# Reshaping a minibinder for a nucleotidyltransferase domain

A leucine sits in a loop on the surface of our target, a nucleotidyltransferase domain-containing protein from Ectothiorhodospiraceae. It has a second leucine beside it and an arginine nearby, and the loop runs on into a helix that mixes small nonpolar side chains with charged ones.

Target sequence: MDHEHLLQRLQAVLGEHRDAVACAYLFGSRARGQGRPVSDVDVAVLFRQPQGRELLGPGVSLRADMEESLGLEVDLIDLQAAPVDLVHRVLRDGVLLMDAAPEQRIAFEVDARNRYFDLLPYLQEYRKGTPA

Starting minibinder, 73 residues long: MSLTEEFKELLEEDEEAAREVMKGYVDAYYDLEDRVEEHPEKFDKKEAMIELAILFGIRYEFVKIYKKYERSQ

Folding the sequences together gives this model.
């Protein structure tokens, strides 16, 4: 499956889930154009609501639908639950697949940048302490 | 007969019973995850992660089957 068809299929499935999905990104090797035909597809999703423990919750359902459509394994990351450094990398390098809630997406991106920026003083503090 | 073939047969016979089977795996997963998080010293971390992966994997295979069934309704 070529890259353009991969994107089209992901976007179609995301469109079917627009009531649960605020925005989504393709990331990893396929976002860089380096994915092998049989490689996992890395997708990061910002859901409109936090994921619960439901049997057929939006995260499990979306992942299953993407895998059915693509015939490939999908590694789906919930951005609300992801570590700060992973979120930063997704926002830096990822390709926006869908943006169903622009205000929520922008607020999330600002907050993620601020959370990542808050890590920098701790890195600076460690460096000062090492020479001492 | 494989576990997934048994699930497919149950689903065709009694959808609510099939949903209860899937819920059992969800409950088992979160019960284990909660106990490991609450008392990490009581668990071998590698063995716990393997069991969590198995419980999720079985439920996820059933979810895929269930979603195909649901589309056919």
């Amino acid at each position: 499956m070529d890259h353009e068809h991969l994107l089209q299929r992901l976007q179609a499935v995301l469109g079917e889930h627009r009531d649960a999905v605020a925005c989504a990104y393709l990331f990893g090797s396929r976002a860089r154009g380096q994915g092998r035909p049989v490689s996992d597809v890395d997708v990061a999703v910002l859901f409109r609501q936090p994921q619960g423990r439901e049997l057929l919750g939006p995260g499990v359902s979306l992942r299953a639908d993407m895998e059915e459509s693509l015939g490939l394994e999908v590694d789906l990351i919930d951005l609300q639950a992801a570590p700060v450094d992973l979120v930063h990398r997704v926002l830096r390098d990822g390709v926006l697949l869908m943006d169903a809630a622009p205000e929520q997406r922008i607020a999330f991106e600002v907050d993620a940048r601020n959370r990542y920026f808050d890590l920098l003083p701790y890195l600076q503090e460690y460096r000062k302490g090492t020479p001492a | 007969m494989s576990l997934t073939e048994e699930f497919k047969e149950l689903l065709e016979e009694d959808e609510e019973a099939a949903r209860e089977v899937m819920k059992g795996y969800v409950d088992a997963y979160y019960d284990l995850e909660d106990r490991v998080e609450e008392h990490p010293e009581k668990f071998d971390k590698k063995e716990a992660m393997i069991e969590l992966a198995i419980l999720f994997g079985i439920r996820y295979e059933f979810v895929k089957i269930y979603k195909k069934y649901e589309r056919s309704q």

In the starting design, the binder's helix 2 lies against the target's Arg53 and Leu55. Its helix 3 reaches from that loop across the target's Val60 and Ala64 to the acidic Asp65 and Glu68. Each step alters the binder and is compared with the running best. All structures and outcomes here come from computation, and none is measured.

## 1. Tyr30Val

Tyr30Val ranks far worse than the starting design. The binder's Tyr30, on helix 2, rests against the target's Arg53, and with valine there the complex cannot be placed reliably. An aromatic ring offers arginine a broad face to lie on, which a short, branched side chain probably cannot replace.

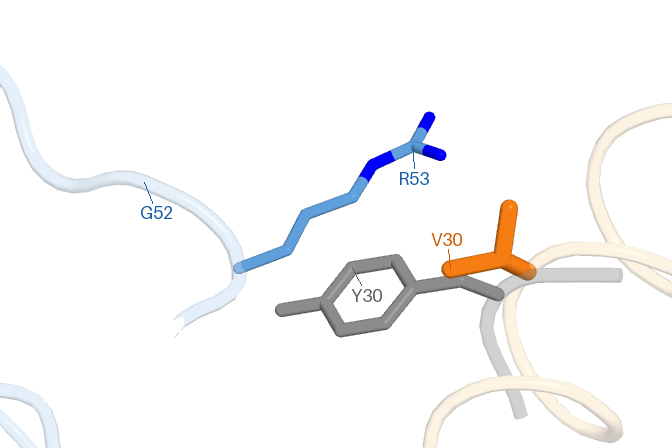
Tyr30Val beside the target's Gly52 and Arg53, with the old side chain in gray, the new one in orange and target residues in blue. Only one of the repeated predictions is pictured each time, with dashes for its possible hydrogen bonds; the text follows the consensus of the predictions, so the two can differ.

## 2. Tyr60Phe

Tyr60Phe comes out ahead in the prediction and becomes the running best. On helix 3, the tyrosine touches the target's Val60, Arg63, Ala64 and Glu67, with hydrogen bonds to Glu67 and to the backbone of Arg63 and Ala64. Phenylalanine covers the same residues without those bonds, and the binder's Lys64 now meets the target's Ala64. The hydroxyl's bonds may not repay the cost of taking it out of water.

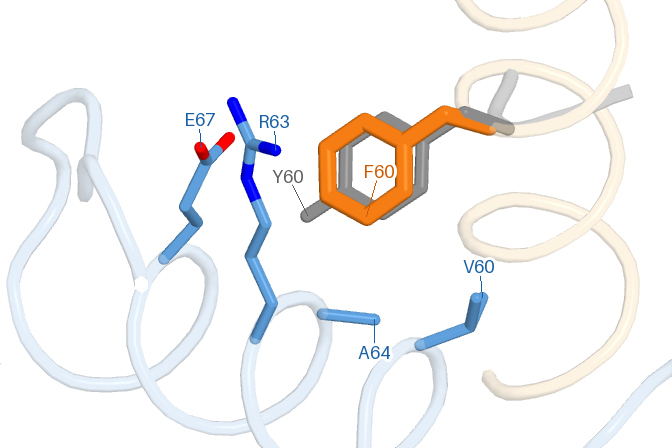
Tyr60Phe with the target's Val60, Arg63, Ala64 and Glu67.

## 3. Val63Ala

Val63Ala is predicted to be deleterious and is dropped. The binder's valine, on helix 3, nestles against the target's Leu56 and Val60, whereas alanine hardly reaches either. Trimming the side chain probably loosens the hydrophobic fit where the target's loop meets its helix.

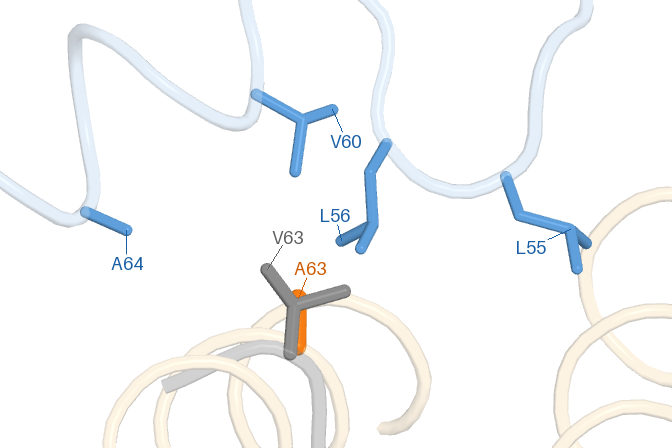
Val63Ala with the target's Leu55, Leu56, Val60 and Ala64.

## 4. Arg59Tyr

Arg59Tyr ranks better and joins Phe60 in the running best. The arginine, on helix 3, hydrogen-bonds to the target's backbone at Glu54 and Leu55. Tyrosine bonds to the backbone of Leu56 instead and lays its ring against the target's Leu55 and Val60. Nearby, the binder's Met22 picks up Leu56, while its Val26 eases away from Leu55. The likely advantage is that one side chain now serves both the loop's polar backbone and its greasy surroundings.

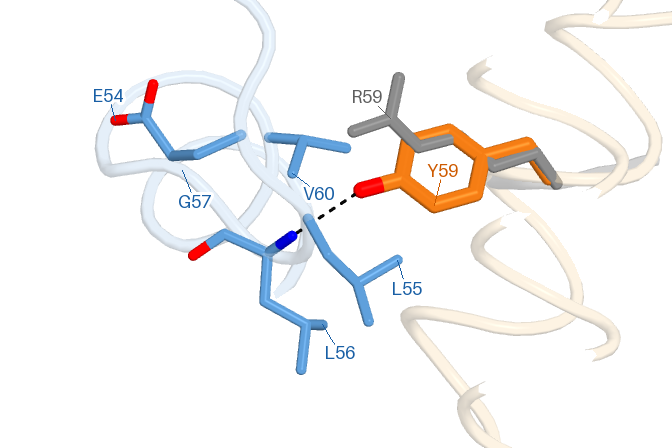
Arg59Tyr with the target's Glu54, Leu55, Leu56, Gly57 and Val60.

## 5. Asp34Tyr/Arg71Ala

Asp34Tyr/Arg71Ala comes out far behind in the prediction. The binder's Asp34, on helix 2, forms a salt bridge with the target's Arg53, and its Arg71, on helix 3, forms one with the target's Asp65. Neither replacement keeps a lasting contact. Charge pairing at the ends of the site seems to matter, although the two losses cannot be weighed separately.

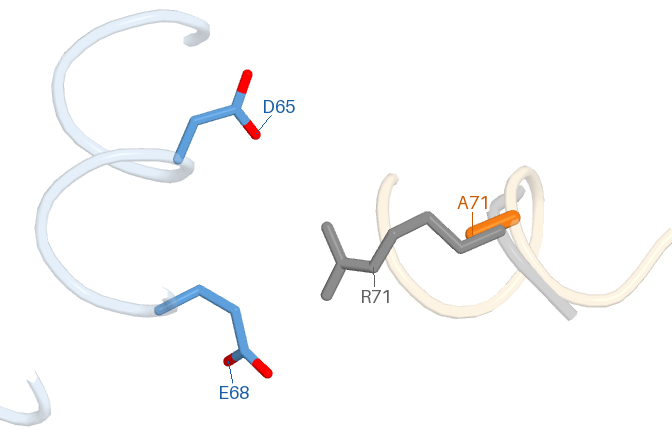
Arg71Ala with the target's Asp65 and Glu68.

## 6. Phe60Leu

With Phe60Leu, the design ranks far worse. The binder's phenylalanine spans the target's helix from Val60 to Glu67, and the leucine variant has no dependable predicted arrangement. Leucine is hydrophobic too, but smaller, and the rest of this interface may be unable to make up for the lost surface.

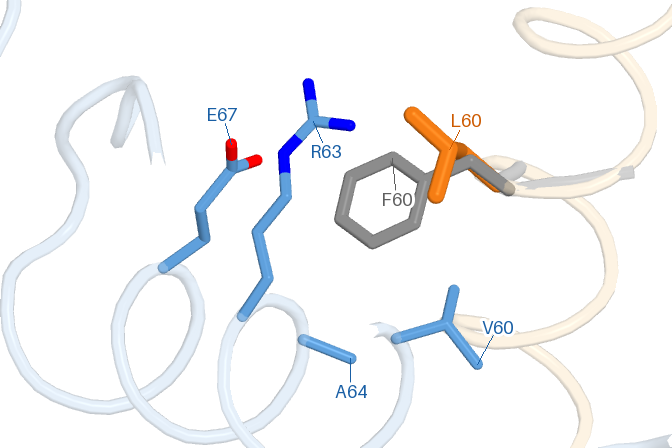
Phe60Leu laid onto the earlier design's pose, with the target's Val60, Arg63, Ala64 and Glu67.

## 7. Phe60Glu/Lys67Asn

Phe60Glu/Lys67Asn is predicted to be strongly deleterious, and the binder's placement becomes uncertain. Glutamate would bring a negative charge to the target's nonpolar Val60 and Ala64, close to its acidic Glu67. Further along helix 3, the binder's Lys67 touches the target's Ser61 and forms a salt bridge with Asp65, which neutral asparagine cannot reproduce. Either change could be responsible.

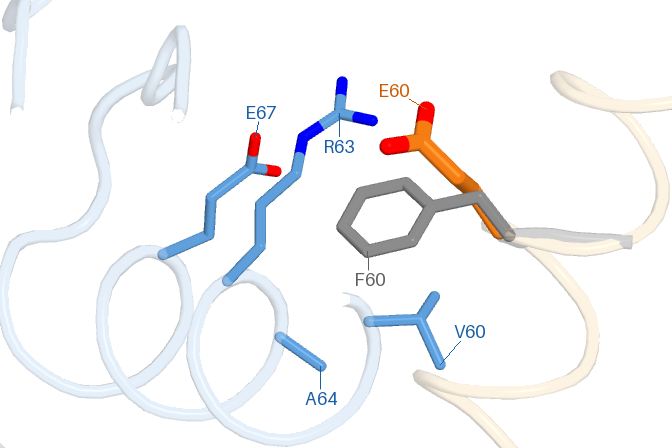
Phe60Glu laid onto the earlier design's pose, with the target's Val60, Arg63, Ala64 and Glu67.

## 8. Met22Trp/Lys23Val

The helix 2 pair Met22Trp/Lys23Val ranks far worse. Methionine touches the target's Leu55 and Leu56, but tryptophan reaches only Leu55, which valine also meets more fully than the lysine does. The binder's Tyr59 moves its backbone hydrogen bond from Leu56 to Leu55, its Lys64 leaves the target's Ala64, and its Lys68 loses a salt bridge to the target's Glu68. Some new contacts form, but the pair appears to nudge the whole interface into a poorer fit.

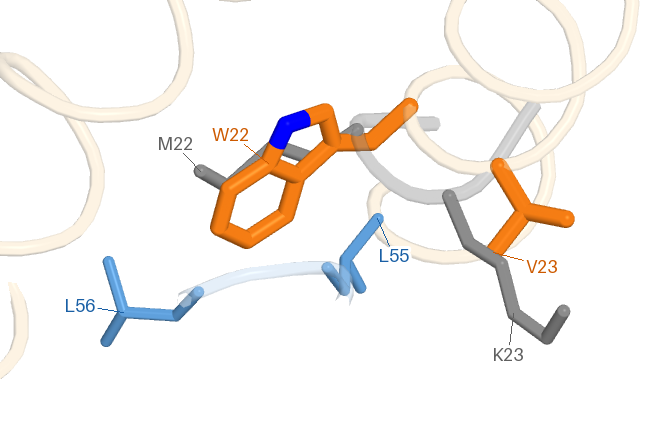
Met22Trp/Lys23Val with the target's Leu55 and Leu56.

## 9. Tyr59Lys

Tyr59Lys falls far behind in the prediction, leaving no trustworthy model of the complex. The binder gives up a ring that covers the target's Leu55 and Val60, along with tyrosine's bond to the Leu56 backbone. Lysine can donate hydrogen bonds, but its flexible, charged chain is probably a poor cover for that patch.

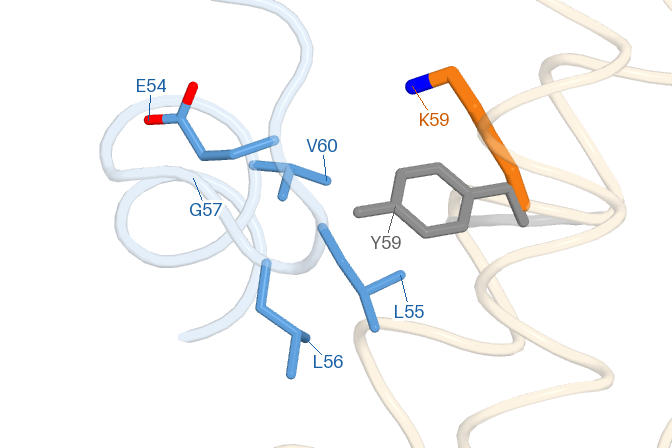
Tyr59Lys laid onto the earlier design's pose, with the target's Glu54 through Gly57 and Val60.

## 10. Lys67Glu

Lys67Glu ranks far worse, and the binder finds no convincing position. The change puts an acid where the binder's lysine touches the target's Ser61 and pairs with Asp65. Turning attraction into repulsion is the likely cause.

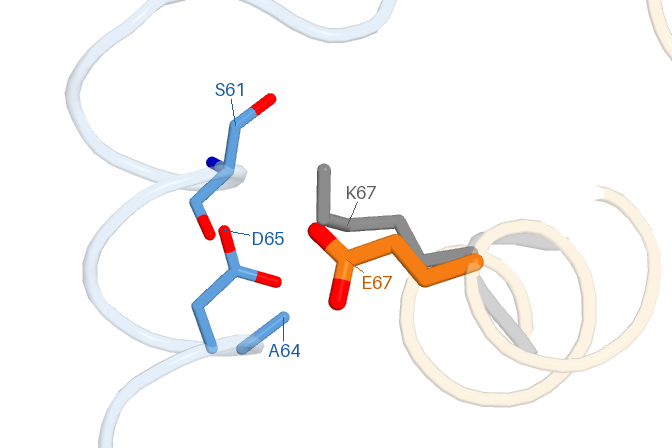
Lys67Glu laid onto the earlier design's pose, with the target's Ser61, Ala64 and Asp65.

## 11. Arg19Ile/Lys67Glu

Arg19Ile/Lys67Glu is predicted to be strongly deleterious. The binder's Arg19, on helix 2, leans on the target's Leu55, a plausible partner for isoleucine. However, the variant cannot be docked with confidence. The charge reversal facing the target's Asp65 is damaging enough alone, so we learn only that isoleucine does not rescue it.

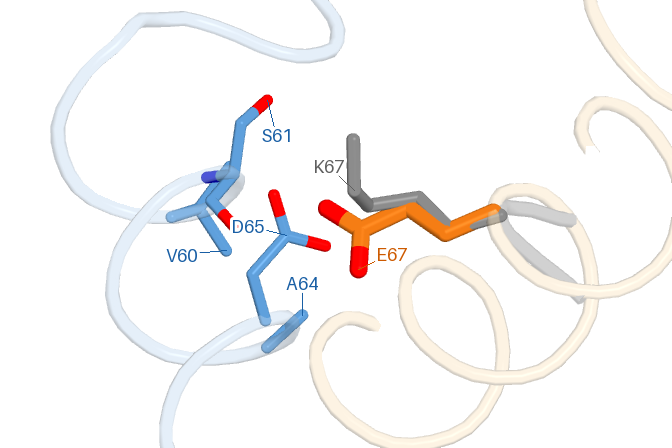
Lys67Glu laid onto the earlier design's pose, with the target's Val60, Ser61, Ala64 and Asp65.

## 12. Glu33Gly

Glu33Gly is predicted to be neutral, and the running best keeps its glutamate. This helix 2 residue only grazes the target's Arg53, and glycine makes no stable contact. The binder's Phe56 also slips off the target's Val60. Glycine usually weakens a helix, but no clear cost shows here.

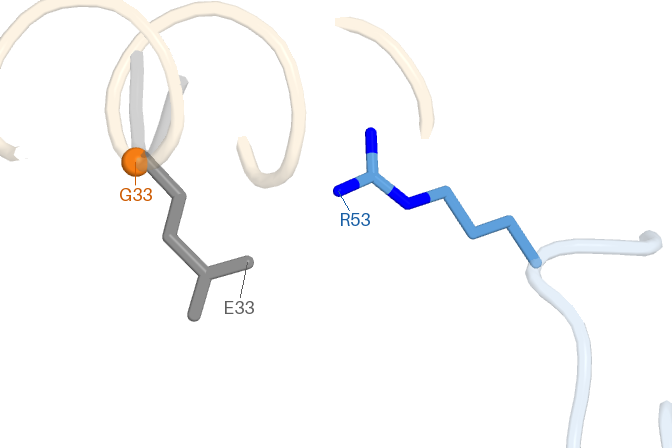
Glu33Gly with the target's Arg53.

## 13. Tyr30Leu/Tyr59Trp

Tyr30Leu/Tyr59Trp comes out far behind in the prediction, with no reliable binding geometry. Leucine removes the ring beside the target's Arg53, while tryptophan brings a larger ring, with no hydroxyl, to the target's Leu55 and Val60. The result echoes step 1 and casts suspicion on position 30, but neither change is isolated.

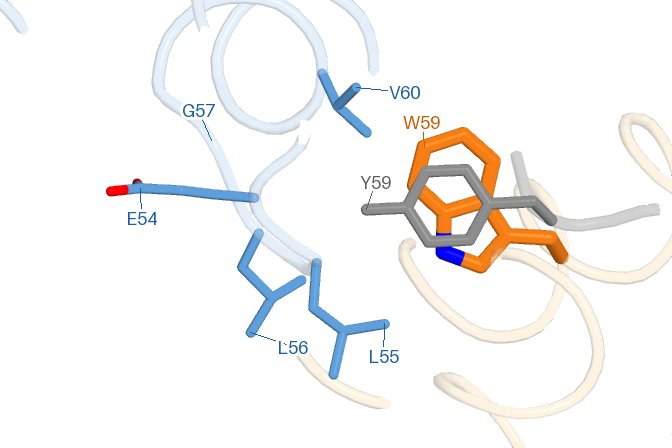
Tyr59Trp with the target's Glu54 through Gly57 and Val60.

## 14. Val26Ile

Val26Ile ranks about level with the running best and is not kept. From helix 2, valine just brushes the target's Arg53 and Leu55. Isoleucine brushes only Leu55, and the binder's Phe56 loses touch with the target's Val60. The extra carbon apparently finds nothing useful to do.

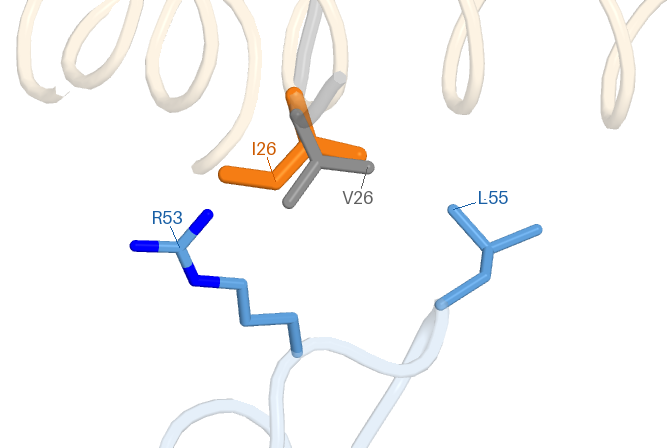
Val26Ile with the target's Arg53 and Leu55.

## 15. Tyr59Trp/Phe60Met

Tyr59Trp/Phe60Met ranks worse. Tryptophan still covers the target's Leu55 and Val60, but bonds to the backbone of Leu55 in place of Leu56. Methionine keeps phenylalanine's contacts with the target's Val60, Arg63 and Ala64 and misses Glu67. Among other shifts, helix 2 gains contact with Leu55, while the binder's Lys67 leaves the target's Ser61. The interface seems to settle less favorably, though either change could be the cause.

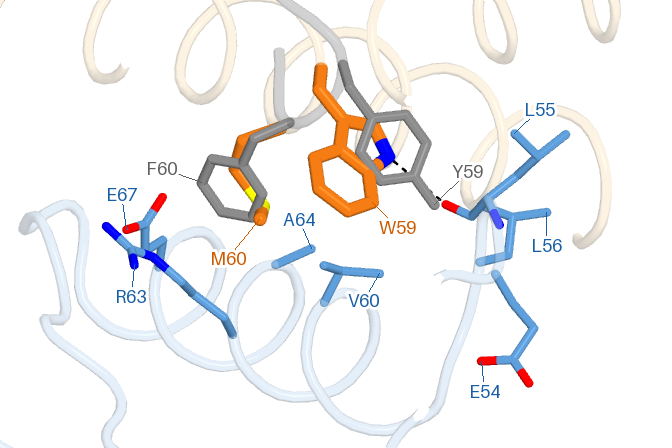
Tyr59Trp/Phe60Met with the target's Glu54, Leu55, Leu56, Val60, Arg63, Ala64 and Glu67.

## 16. Tyr30Phe

Tyr30Phe comes out about even in the prediction, so tyrosine stays. Both rings lie against the target's Arg53. Set beside the large loss with valine in step 1, this suggests that the aromatic face does the work and the hydroxyl is dispensable.

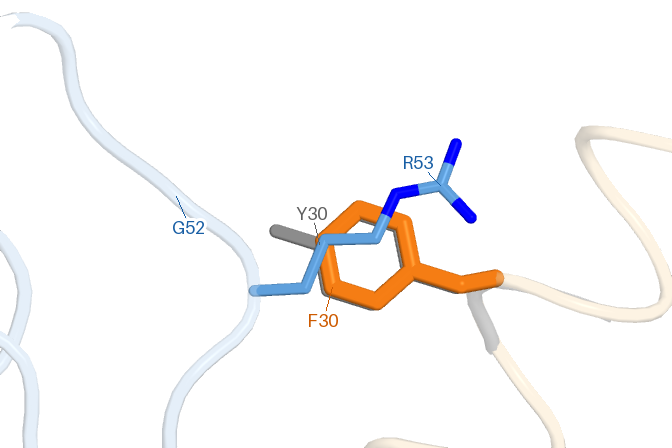
Tyr30Phe with the target's Gly52 and Arg53.

## 17. Val26His/Phe60Leu

Val26His/Phe60Leu is predicted to be beneficial, and both changes enter the running best. Where valine only skims the target's loop, histidine hydrogen-bonds to the backbone of Arg53 and presses against Leu55. Leucine retains the target's Arg63 and Ala64 but gives up Val60 and Glu67. The binder's Lys23 now meets Leu55 and its Glu33 forms a salt bridge with Arg53, although its Glu61 comes close to the target's like-charged Glu67.

Phe60Leu alone ranks far worse on the same background in step 6, so His26 makes the difference, probably by securing the loop. Whether leucine beats phenylalanine once His26 is present remains untested.

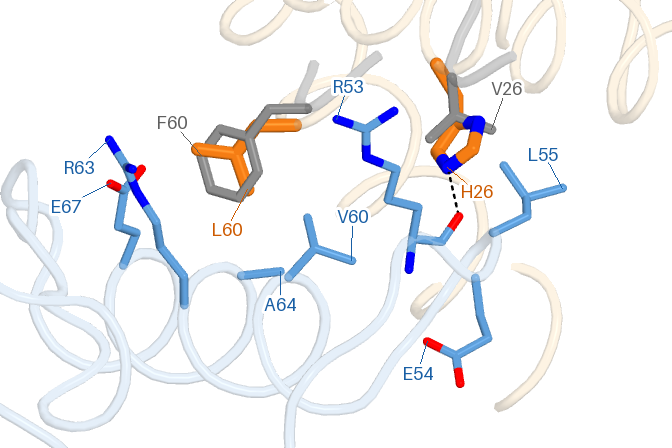
Val26His/Phe60Leu with the target's Arg53, Glu54, Leu55, Val60, Arg63, Ala64 and Glu67.

## 18. Lys23Tyr/Lys67Ser

Lys23Tyr/Lys67Ser ranks far worse, and the modelled complex is too uncertain to read. In the running best, the binder's Lys23 touches the target's Leu55, while its Lys67 hydrogen-bonds to Ser61 and pairs with Asp65. Serine lacks both the reach and the charge for that job. This fits the earlier losses at position 67, though the bulky tyrosine may contribute.

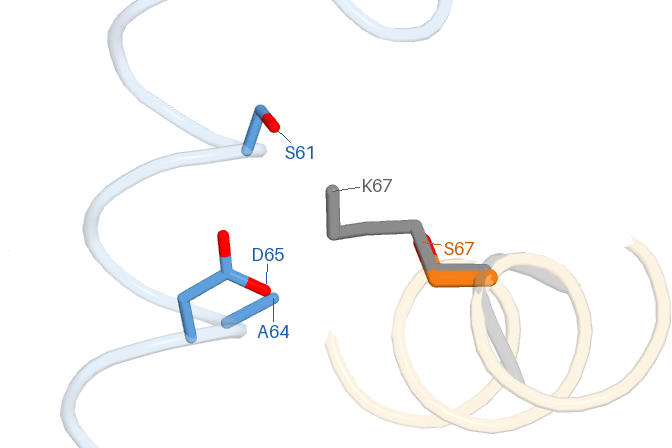
Lys67Ser laid onto the earlier design's pose, with the target's Ser61, Ala64 and Asp65.

## 19. Tyr59Met

Tyr59Met comes out behind in the prediction. Methionine keeps the contacts with the target's Leu55 and Val60 but loses the hydrogen bond to the Leu56 backbone. The binder's Arg19 and Lys23 also let go of Leu55, and its Met22 of Leu56. Hydrophobic contact alone seems to hold this loop less well than tyrosine does.

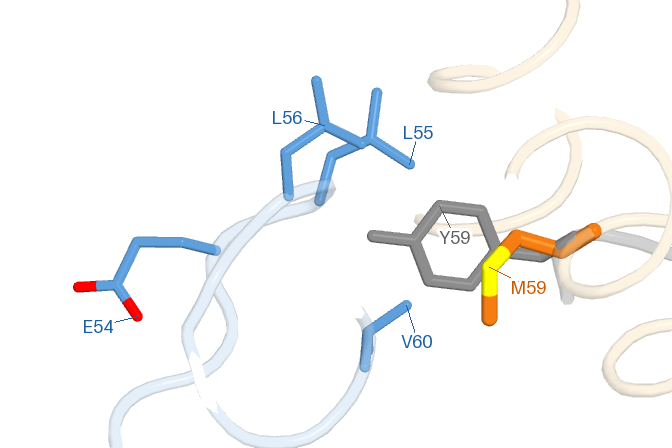
Tyr59Met with the target's Glu54, Leu55, Leu56 and Val60.

## The final design

The overall best is the design from step 17. It carries Val26His/Arg59Tyr/Tyr60Leu, with position 60 having passed through phenylalanine. It ranks far better than the start, and its interface is predicted with confidence.

Final sequence: MSLTEEFKELLEEDEEAAREVMKGYHDAYYDLEDRVEEHPEKFDKKEAMIELAILFGIYLEFVKIYKKYERSQ

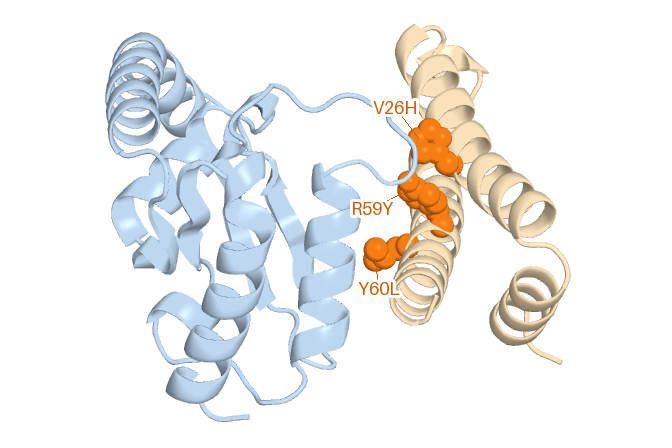
The whole final complex, with the target in pale blue, the binder in pale orange and the side chains that differ from the start as orange spheres.

## What this target wants from a binder

At the target's loop, the predictions favor side chains that cover Leu55 while hydrogen-bonding to the backbone, as the binder's His26 and Tyr59 do. Arginine, lysine and methionine all rank below tyrosine at position 59. The target's Arg53 is best served by an aromatic ring at binder position 30, either tyrosine or phenylalanine, and the final design also offers it the acidic Glu33 and Asp34.

Along the target's helix, the predictions favor nonpolar side chains at binder positions 60 and 63. Valine outranks alanine at 63. At 60, phenylalanine outranks tyrosine, and leucine fares well only alongside His26. Binder position 67 should keep its lysine facing the target's Asp65, since every variant that replaces it ranks far worse.

The predictions argue against shrinking the ring at binder position 30, placing an acid opposite the target's Asp65, or removing the binder's Asp34 and Arg71 salt bridges together. They also give no reward for added bulk alone near Leu55: the changes they favor there pair close contact with a hydrogen bond to the loop's backbone.